# Minibinder replacements along the strand edge of a Clostridium GntR-type domain

An exposed β-strand beside a helix poses a mixed chemical problem. The strand's backbone offers hydrogen bonds only to a partner lying in register, while the nonpolar and acidic side chains around it differ in how readily they give up water. Here that site belongs to an HTH gntR-type domain-containing protein from Clostridium.

Target: MLIEIQFDSETPIYMQIRNEIVKAIATGKLKDGDGLPSVRQMSSMIEVNLHTINKAYNILKSEGYVQIDRRKGVIVKVDKKESYKTEFEEKMELILSESFLMGISEEEVLKRVKENFKKFSKED

Starting minibinder, 64 residues: MIREIILEREGLRIYRLGDSILIIIEEEDGRWYLIIQLENGVTIRIEVKSLEEAEERLERIERR

Structure prediction before any mutation:
């Protein structure tokens, strides 16, 4: 699993960590039941306080990508939330609106959808 | 933790940190990266401004 961090990005570090873990789960680099790195190890290696890592992990839990396991710590467990469907529709409309205004064609959008889905794990 | 030097050359430094952590500092397309490969298969890649920044970060990690 690869976690890429840019300290001078406008995206907060906790969100960068959250995003990288979601992508790792979707591509199968981080599998169901796998443990996330410990909060202390992540904090030490990235050089951010423990609260920053905890915030990322709590967001992942709230969003239904991970759970707390008493023996393994934070583990991958995807809880497919039916309420996400509305959120998906709204986010899609916004990104497509932005893309249209910036001159990205429908054909380019469809190509990128296909490319991204090729990367995802095929087992549920 | 104790750093073991595996390779040092222009644009690339590779160290072992303790028994199990691999550290790579590399330059690619005019940008520098500190790469930390953990034994559990997790790789953390941090974009840095220079070799000096990468080394400073590694020194702090070593002291922990």

All structures are computed, and each change in binding reflects how a prediction model rates the variant's interface, with nothing measured.

At the start, binder strand 5 pairs with the target's N-terminal strand through the backbones of target M1, I3 and I5. Binder I36, L38 and I44 lie against the target helix around M45, and binder helix residues R57 and R60 form salt bridges with target E47. Replacements always refer to the binder, and each candidate is built from and compared with the running best.

## The pairing strand and the binder's C-terminus

Candidate 1, E39D+N40T+I44L+E47V, is predicted to be beneficial. On strand 5, binder L44 keeps the isoleucine's contacts with target M45 and I46 and also reaches target I3 and M42. Binder V47 gives up a hydrogen bond to target Q6, rests against E4 and Q6, and preserves the backbone pairing. The loop residues at 39 and 40 only graze the target. Fuller nonpolar packing and less negative charge near target E4 may both help, though neither is isolated. All four replacements carry forward.

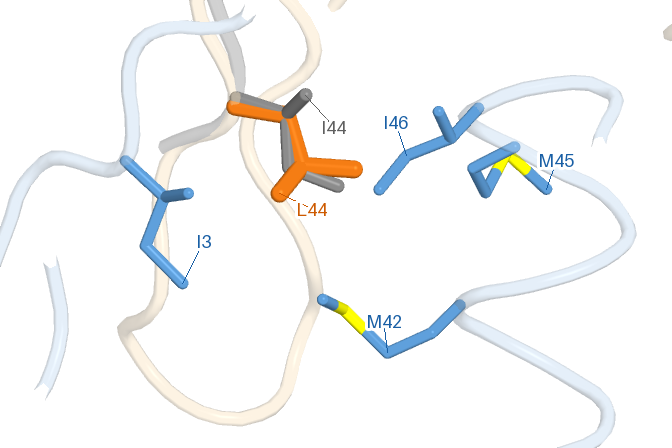
I44L among target I3, M42, M45 and I46, with the old side chain gray, the new one orange and target residues blue. Only one of the repeated predictions is pictured each time, with dashes for its possible hydrogen bonds; the discussion ignores those that don't recur across predictions.

With candidate 2, I35D+R64Q, predicted affinity is higher. The terminal arginine of the running best lies against target S44; glutamine does too, and adds a hydrogen bond to its backbone. Position 35, on strand 4, has no stable target contact as either residue. The added bond may contribute, although binder L38 loses target M45 and binder R45 loses its salt bridge to target E4. This becomes the running best.

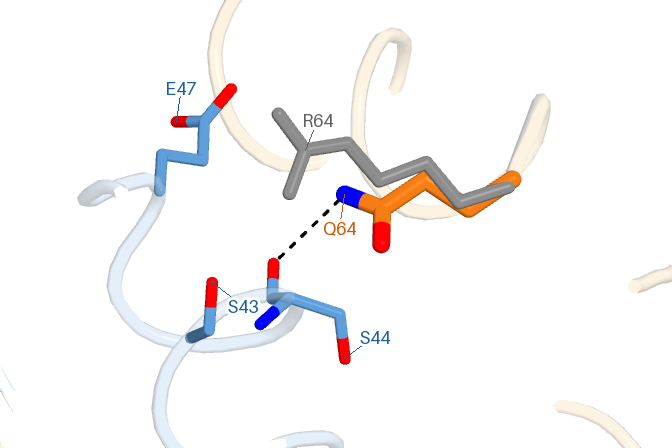
R64Q beside target S43, S44 and E47.

## Around target P37

Candidate 3, R31H+L38S+V42W+V47N, is far less likely to bind, by the model. On strand 5, binder W42 extends to target L30, L36 and M42, and N47 hydrogen-bonds to target E4. On strand 4, H31 loses only faint contacts, but S38 gives up leucine's hold on target P37 and Q41. Binder I61 also leaves target M45, and Q64 loses its hydrogen bond. The tryptophan's wider reach does not rescue this combination.

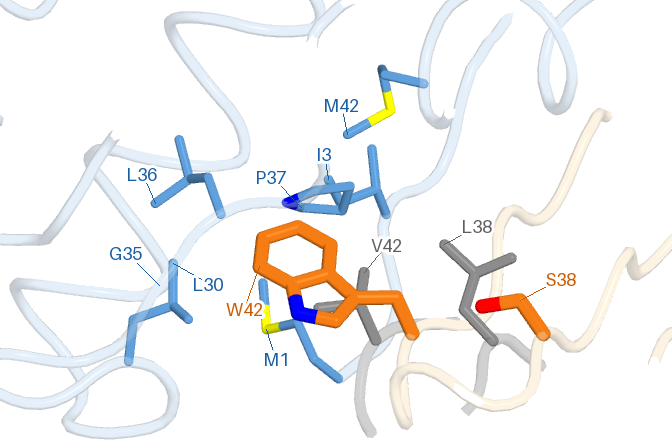
V42W and L38S with target M1, I3, L30, L36, P37 and M42.

Candidate 4, V42I, is predicted to be neutral. Isoleucine retains valine's contacts with target M1, I3 and P37 and adds L30. This nonpolar patch seems to accommodate an extra carbon without rewarding it, and the running best keeps valine.

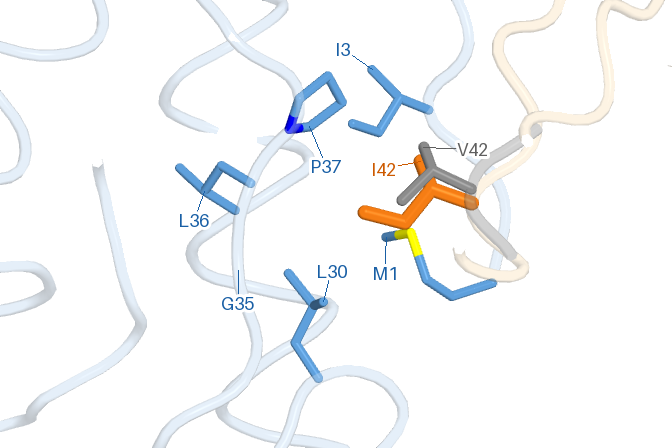
V42I near target M1, I3, L30 and P37.

## Side chains across the strand pair

For candidate 5, R45K, predicted affinity is much lower. Lysine keeps the positive charge, the packing against target L2 and E4, and the backbone bonds to target I3 and I5. The contacts do not explain the drop; arginine's flat guanidinium group may suit this surface better.

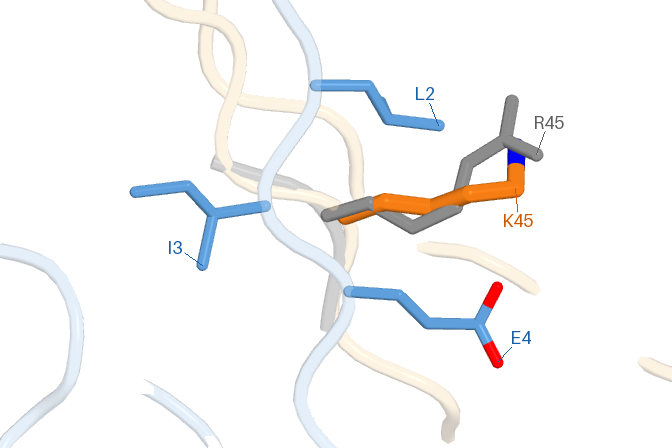
R45K opposite target L2, I3 and E4.

Candidate 6, L7E+D19K+I23L+V47A, is predicted to be strongly deleterious. Binder A47 still bonds to the backbone of target I5 but loses valine's packing against target E4 and Q6, probably because it is too short. The other positions make no lasting target contact before or after, though they could affect the binder's fold.

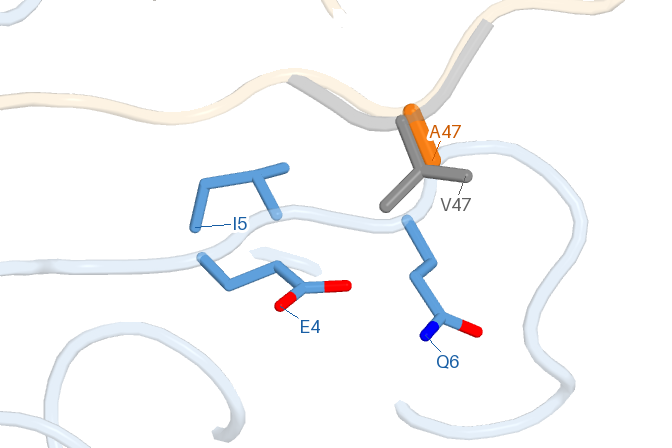
V47A opposite target E4, I5 and Q6.

## The face of the target helix

Candidate 7, L38G, has much lower predicted affinity. Glycine removes the side chain that covers target P37 and Q41, and only brushes target M45. Binder T40 settles against P37, but I61 loses target M45 and Q64 loses its bond to target S44. This single replacement suggests that leucine both buries surface locally and helps seat more distant parts of the binder.

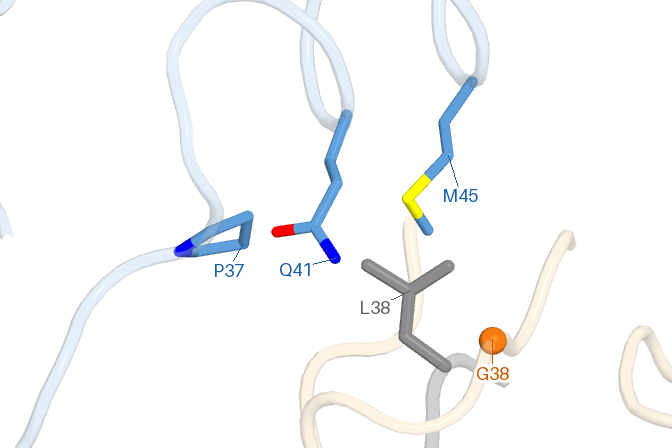
L38G with target P37, Q41 and M45.

By the model, candidate 8, I21W+I36E+R45Y+R60W, is much less likely to bind. It cannot be placed reliably on the target, so its contacts are unknown. In the running best, binder I21 and I36 touch target M45, R45 lies across the target strand, and R60 pairs with target E47. Bulk or charge beside the methionine and removal of a salt bridge are plausible costs.

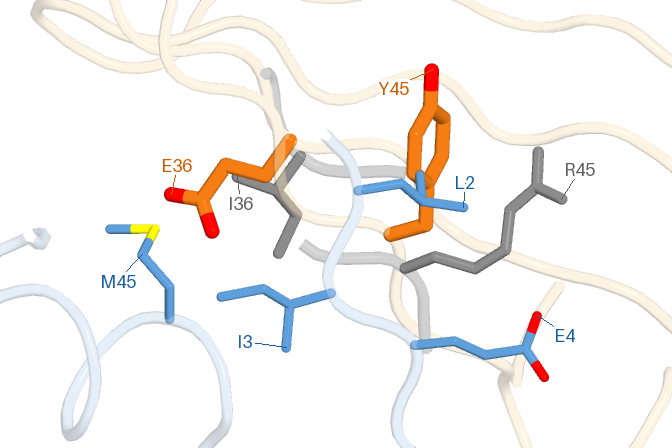
R45Y and I36E, laid onto the earlier design's pose, with target L2, I3, E4 and M45.

Candidate 9, I36L+L38G, is predicted to be highly deleterious, and its binding geometry is uncertain. The original strand 4 residues cover target M45, P37 and Q41. Since L38G alone carries a large predicted cost, this says little about leucine at 36, except that it does not compensate.

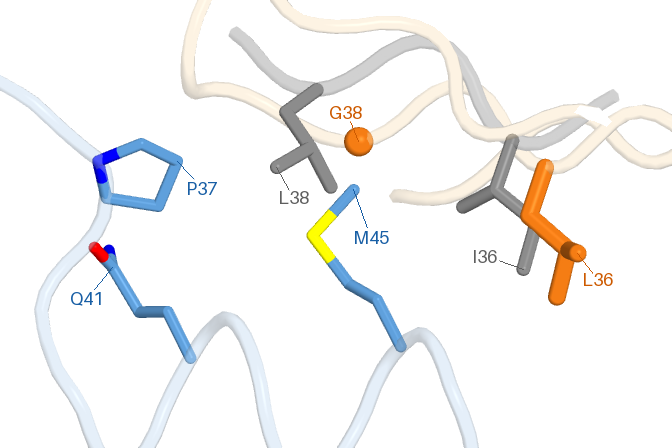
L38G and I36L with target P37, Q41 and M45.

Predicted affinity is lower for candidate 10, I21V+R31N+Y33R+I61M. On strand 3, the shorter V21 no longer reaches target M45. On the binder helix, M61 only skims that methionine, whereas isoleucine sits against both it and target E47. Positions 31 and 33 lose marginal contacts with the target strand. Thinner coverage of target M45 is a plausible cause, despite a new contact between binder I46 and target I46.

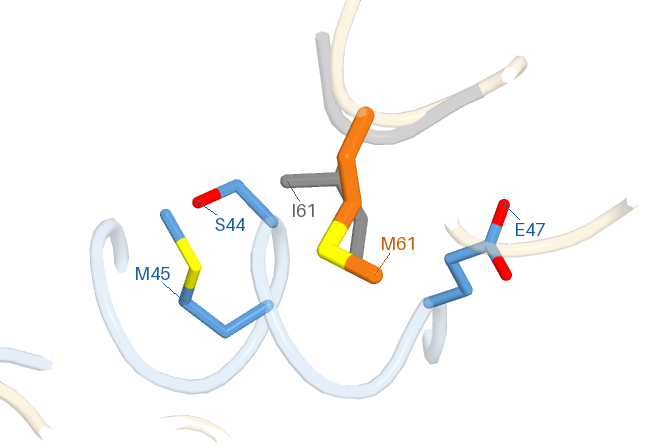
I61M beside target S44, M45 and E47.

## Along the target's N-terminal strand

Candidate 11, T43I, leaves predicted affinity about unchanged and is not kept. Either residue lies against target L2 and makes backbone bonds to target M1 and I3, so threonine's hydroxyl appears dispensable. Both are β-branched, a shape that suits strands. Binder G41 loses its bond to target M1 and V42 its contact with target I3, without evident net cost.

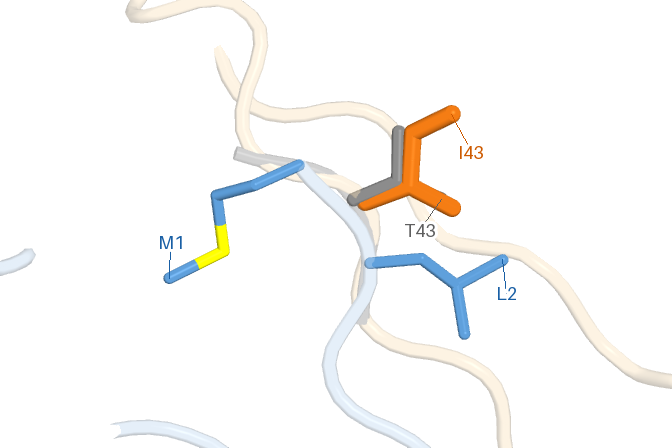
T43I beside target M1 and L2.

Candidate 12, I6E+G41N+V47R+R57L, is far less likely to bind, by the model, and yields no dependable complex. Binder I6 has no stable target contact, but G41 and V47 bond to opposite ends of the target strand, and R57 meets target F7 and E47. Leucine cannot keep that salt bridge, which is one of several possible causes.

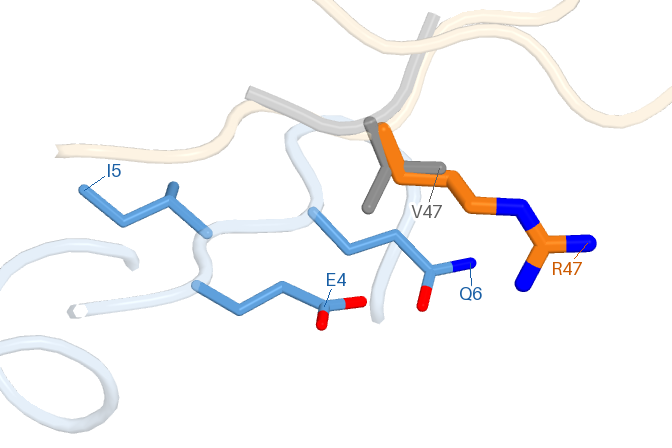
V47R with target E4, I5 and Q6.

Candidate 13, M1K+T43V+R45M+R60P, is predicted to be strongly deleterious, with no trustworthy placement. In the running best, binder M1 is peripheral, while T43 and R45 pair with the target strand. Methionine removes an arginine for which even lysine substitutes poorly. Proline at 60 removes a charged partner of target E47 and may disrupt the binder helix.

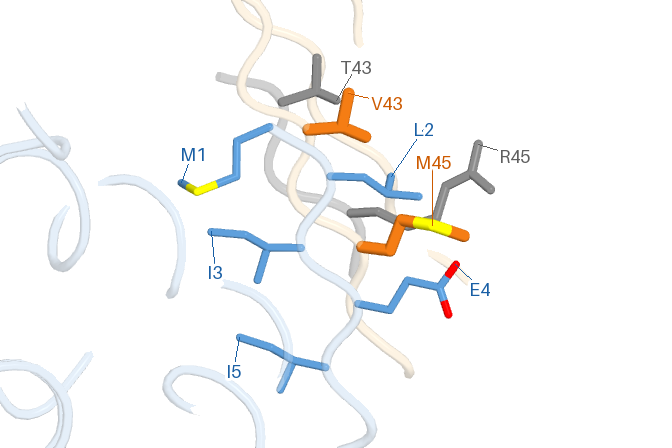
R45M and T43V with target M1, L2, I3, E4 and I5.

## The binder sheet over target Q41 and M45

Candidate 14, S20A+I25N+L38E+L44I, has lower predicted affinity. Binder I44 touches the same target residues as leucine, and strand 3 positions 20 and 25 remain without stable target contacts. Binder E38 trades target P37 and Q41 for M45, while T40 moves against target P37. Binder I61's contact with M45 and Q64's hydrogen bond disappear, as with serine or glycine at 38, which points to the missing L38.

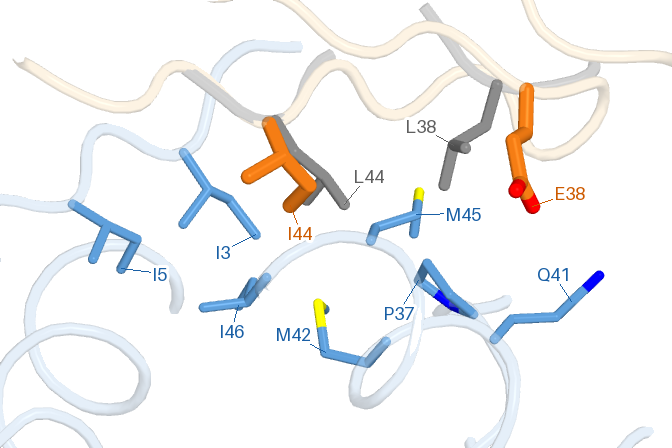
L44I and L38E among target I3, P37, Q41, M42, M45 and I46.

For candidate 15, R31Q+L38E+R57F+Q64G, predicted affinity is far lower. No reliable arrangement emerges. Binder R31 has little contact to lose, but the other replacements remove the leucine over target P37, a charge facing target E47 and the side chain against target S44. Their separate costs are unknown.

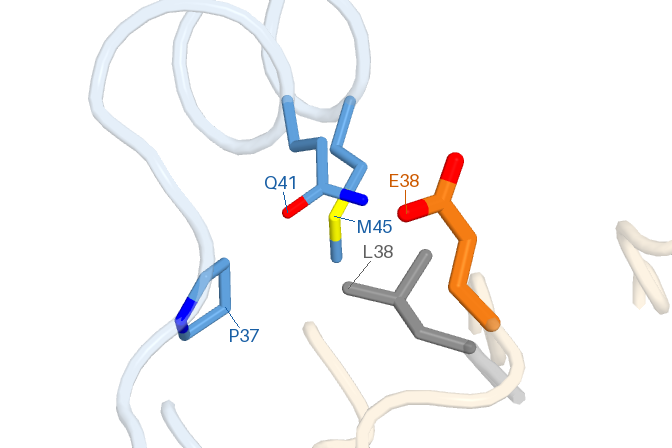
L38E with target P37, Q41 and M45.

Candidate 16, S20L, is predicted to be beneficial and is kept. Serine at this strand 3 position makes no lasting target contact, whereas leucine reaches target M45. The longer, nonpolar side chain probably helps binder I36 and I61 shield that methionine from water.

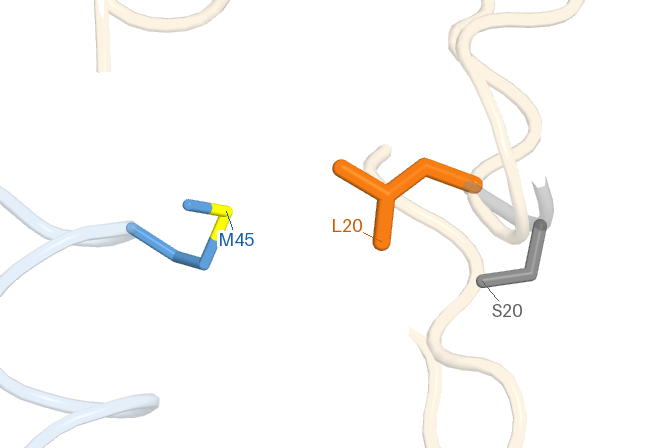
S20L beside target M45.

## The assembled interface

The overall best is candidate 16, which carries S20L+I35D+E39D+N40T+I44L+E47V+R64Q. Its predicted affinity is much higher than the starting design's, and its interface is modelled with confidence.

Final sequence: MIREIILEREGLRIYRLGDLILIIIEEEDGRWYLDIQLDTGVTLRIVVKSLEEAEERLERIERQ

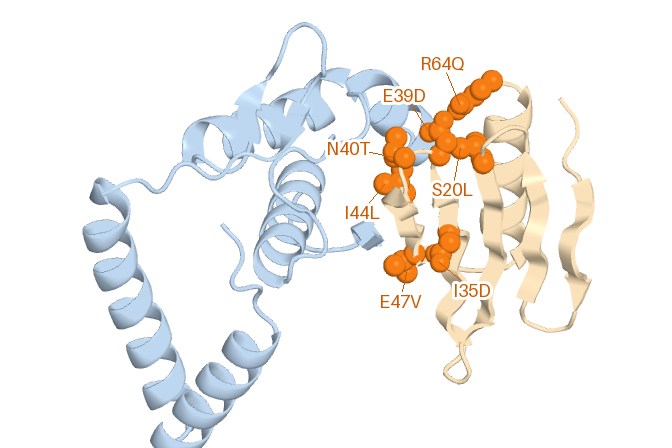
The final complex, with the target pale blue, the binder pale orange and side chains that differ from the start as orange spheres.

The predictions favor a binder strand whose positions 43, 45 and 47 pair with the backbone of target M1, I3 and I5. Position 45 prefers arginine to lysine, while 42 accepts valine or isoleucine and 43 threonine or isoleucine. Leucine at 44 and valine at 47 fit well, though their support comes from combined replacements.

Against the target helix, the model favors binder L38 over target P37 and Q41, and nonpolar side chains at binder 20, 21, 36, 44 and 61 around target M45. At the rim, it favors designs with binder I46 against target F7, R57 and R60 facing target E47, and Q64 bonded to target S44, although none is tested alone. The clearest things to avoid are stripping the side chain from L38 and exchanging R45 for lysine. Combined replacements also argue against thinning the cover of target M45, placing charge beside it, or removing the arginines near target E47.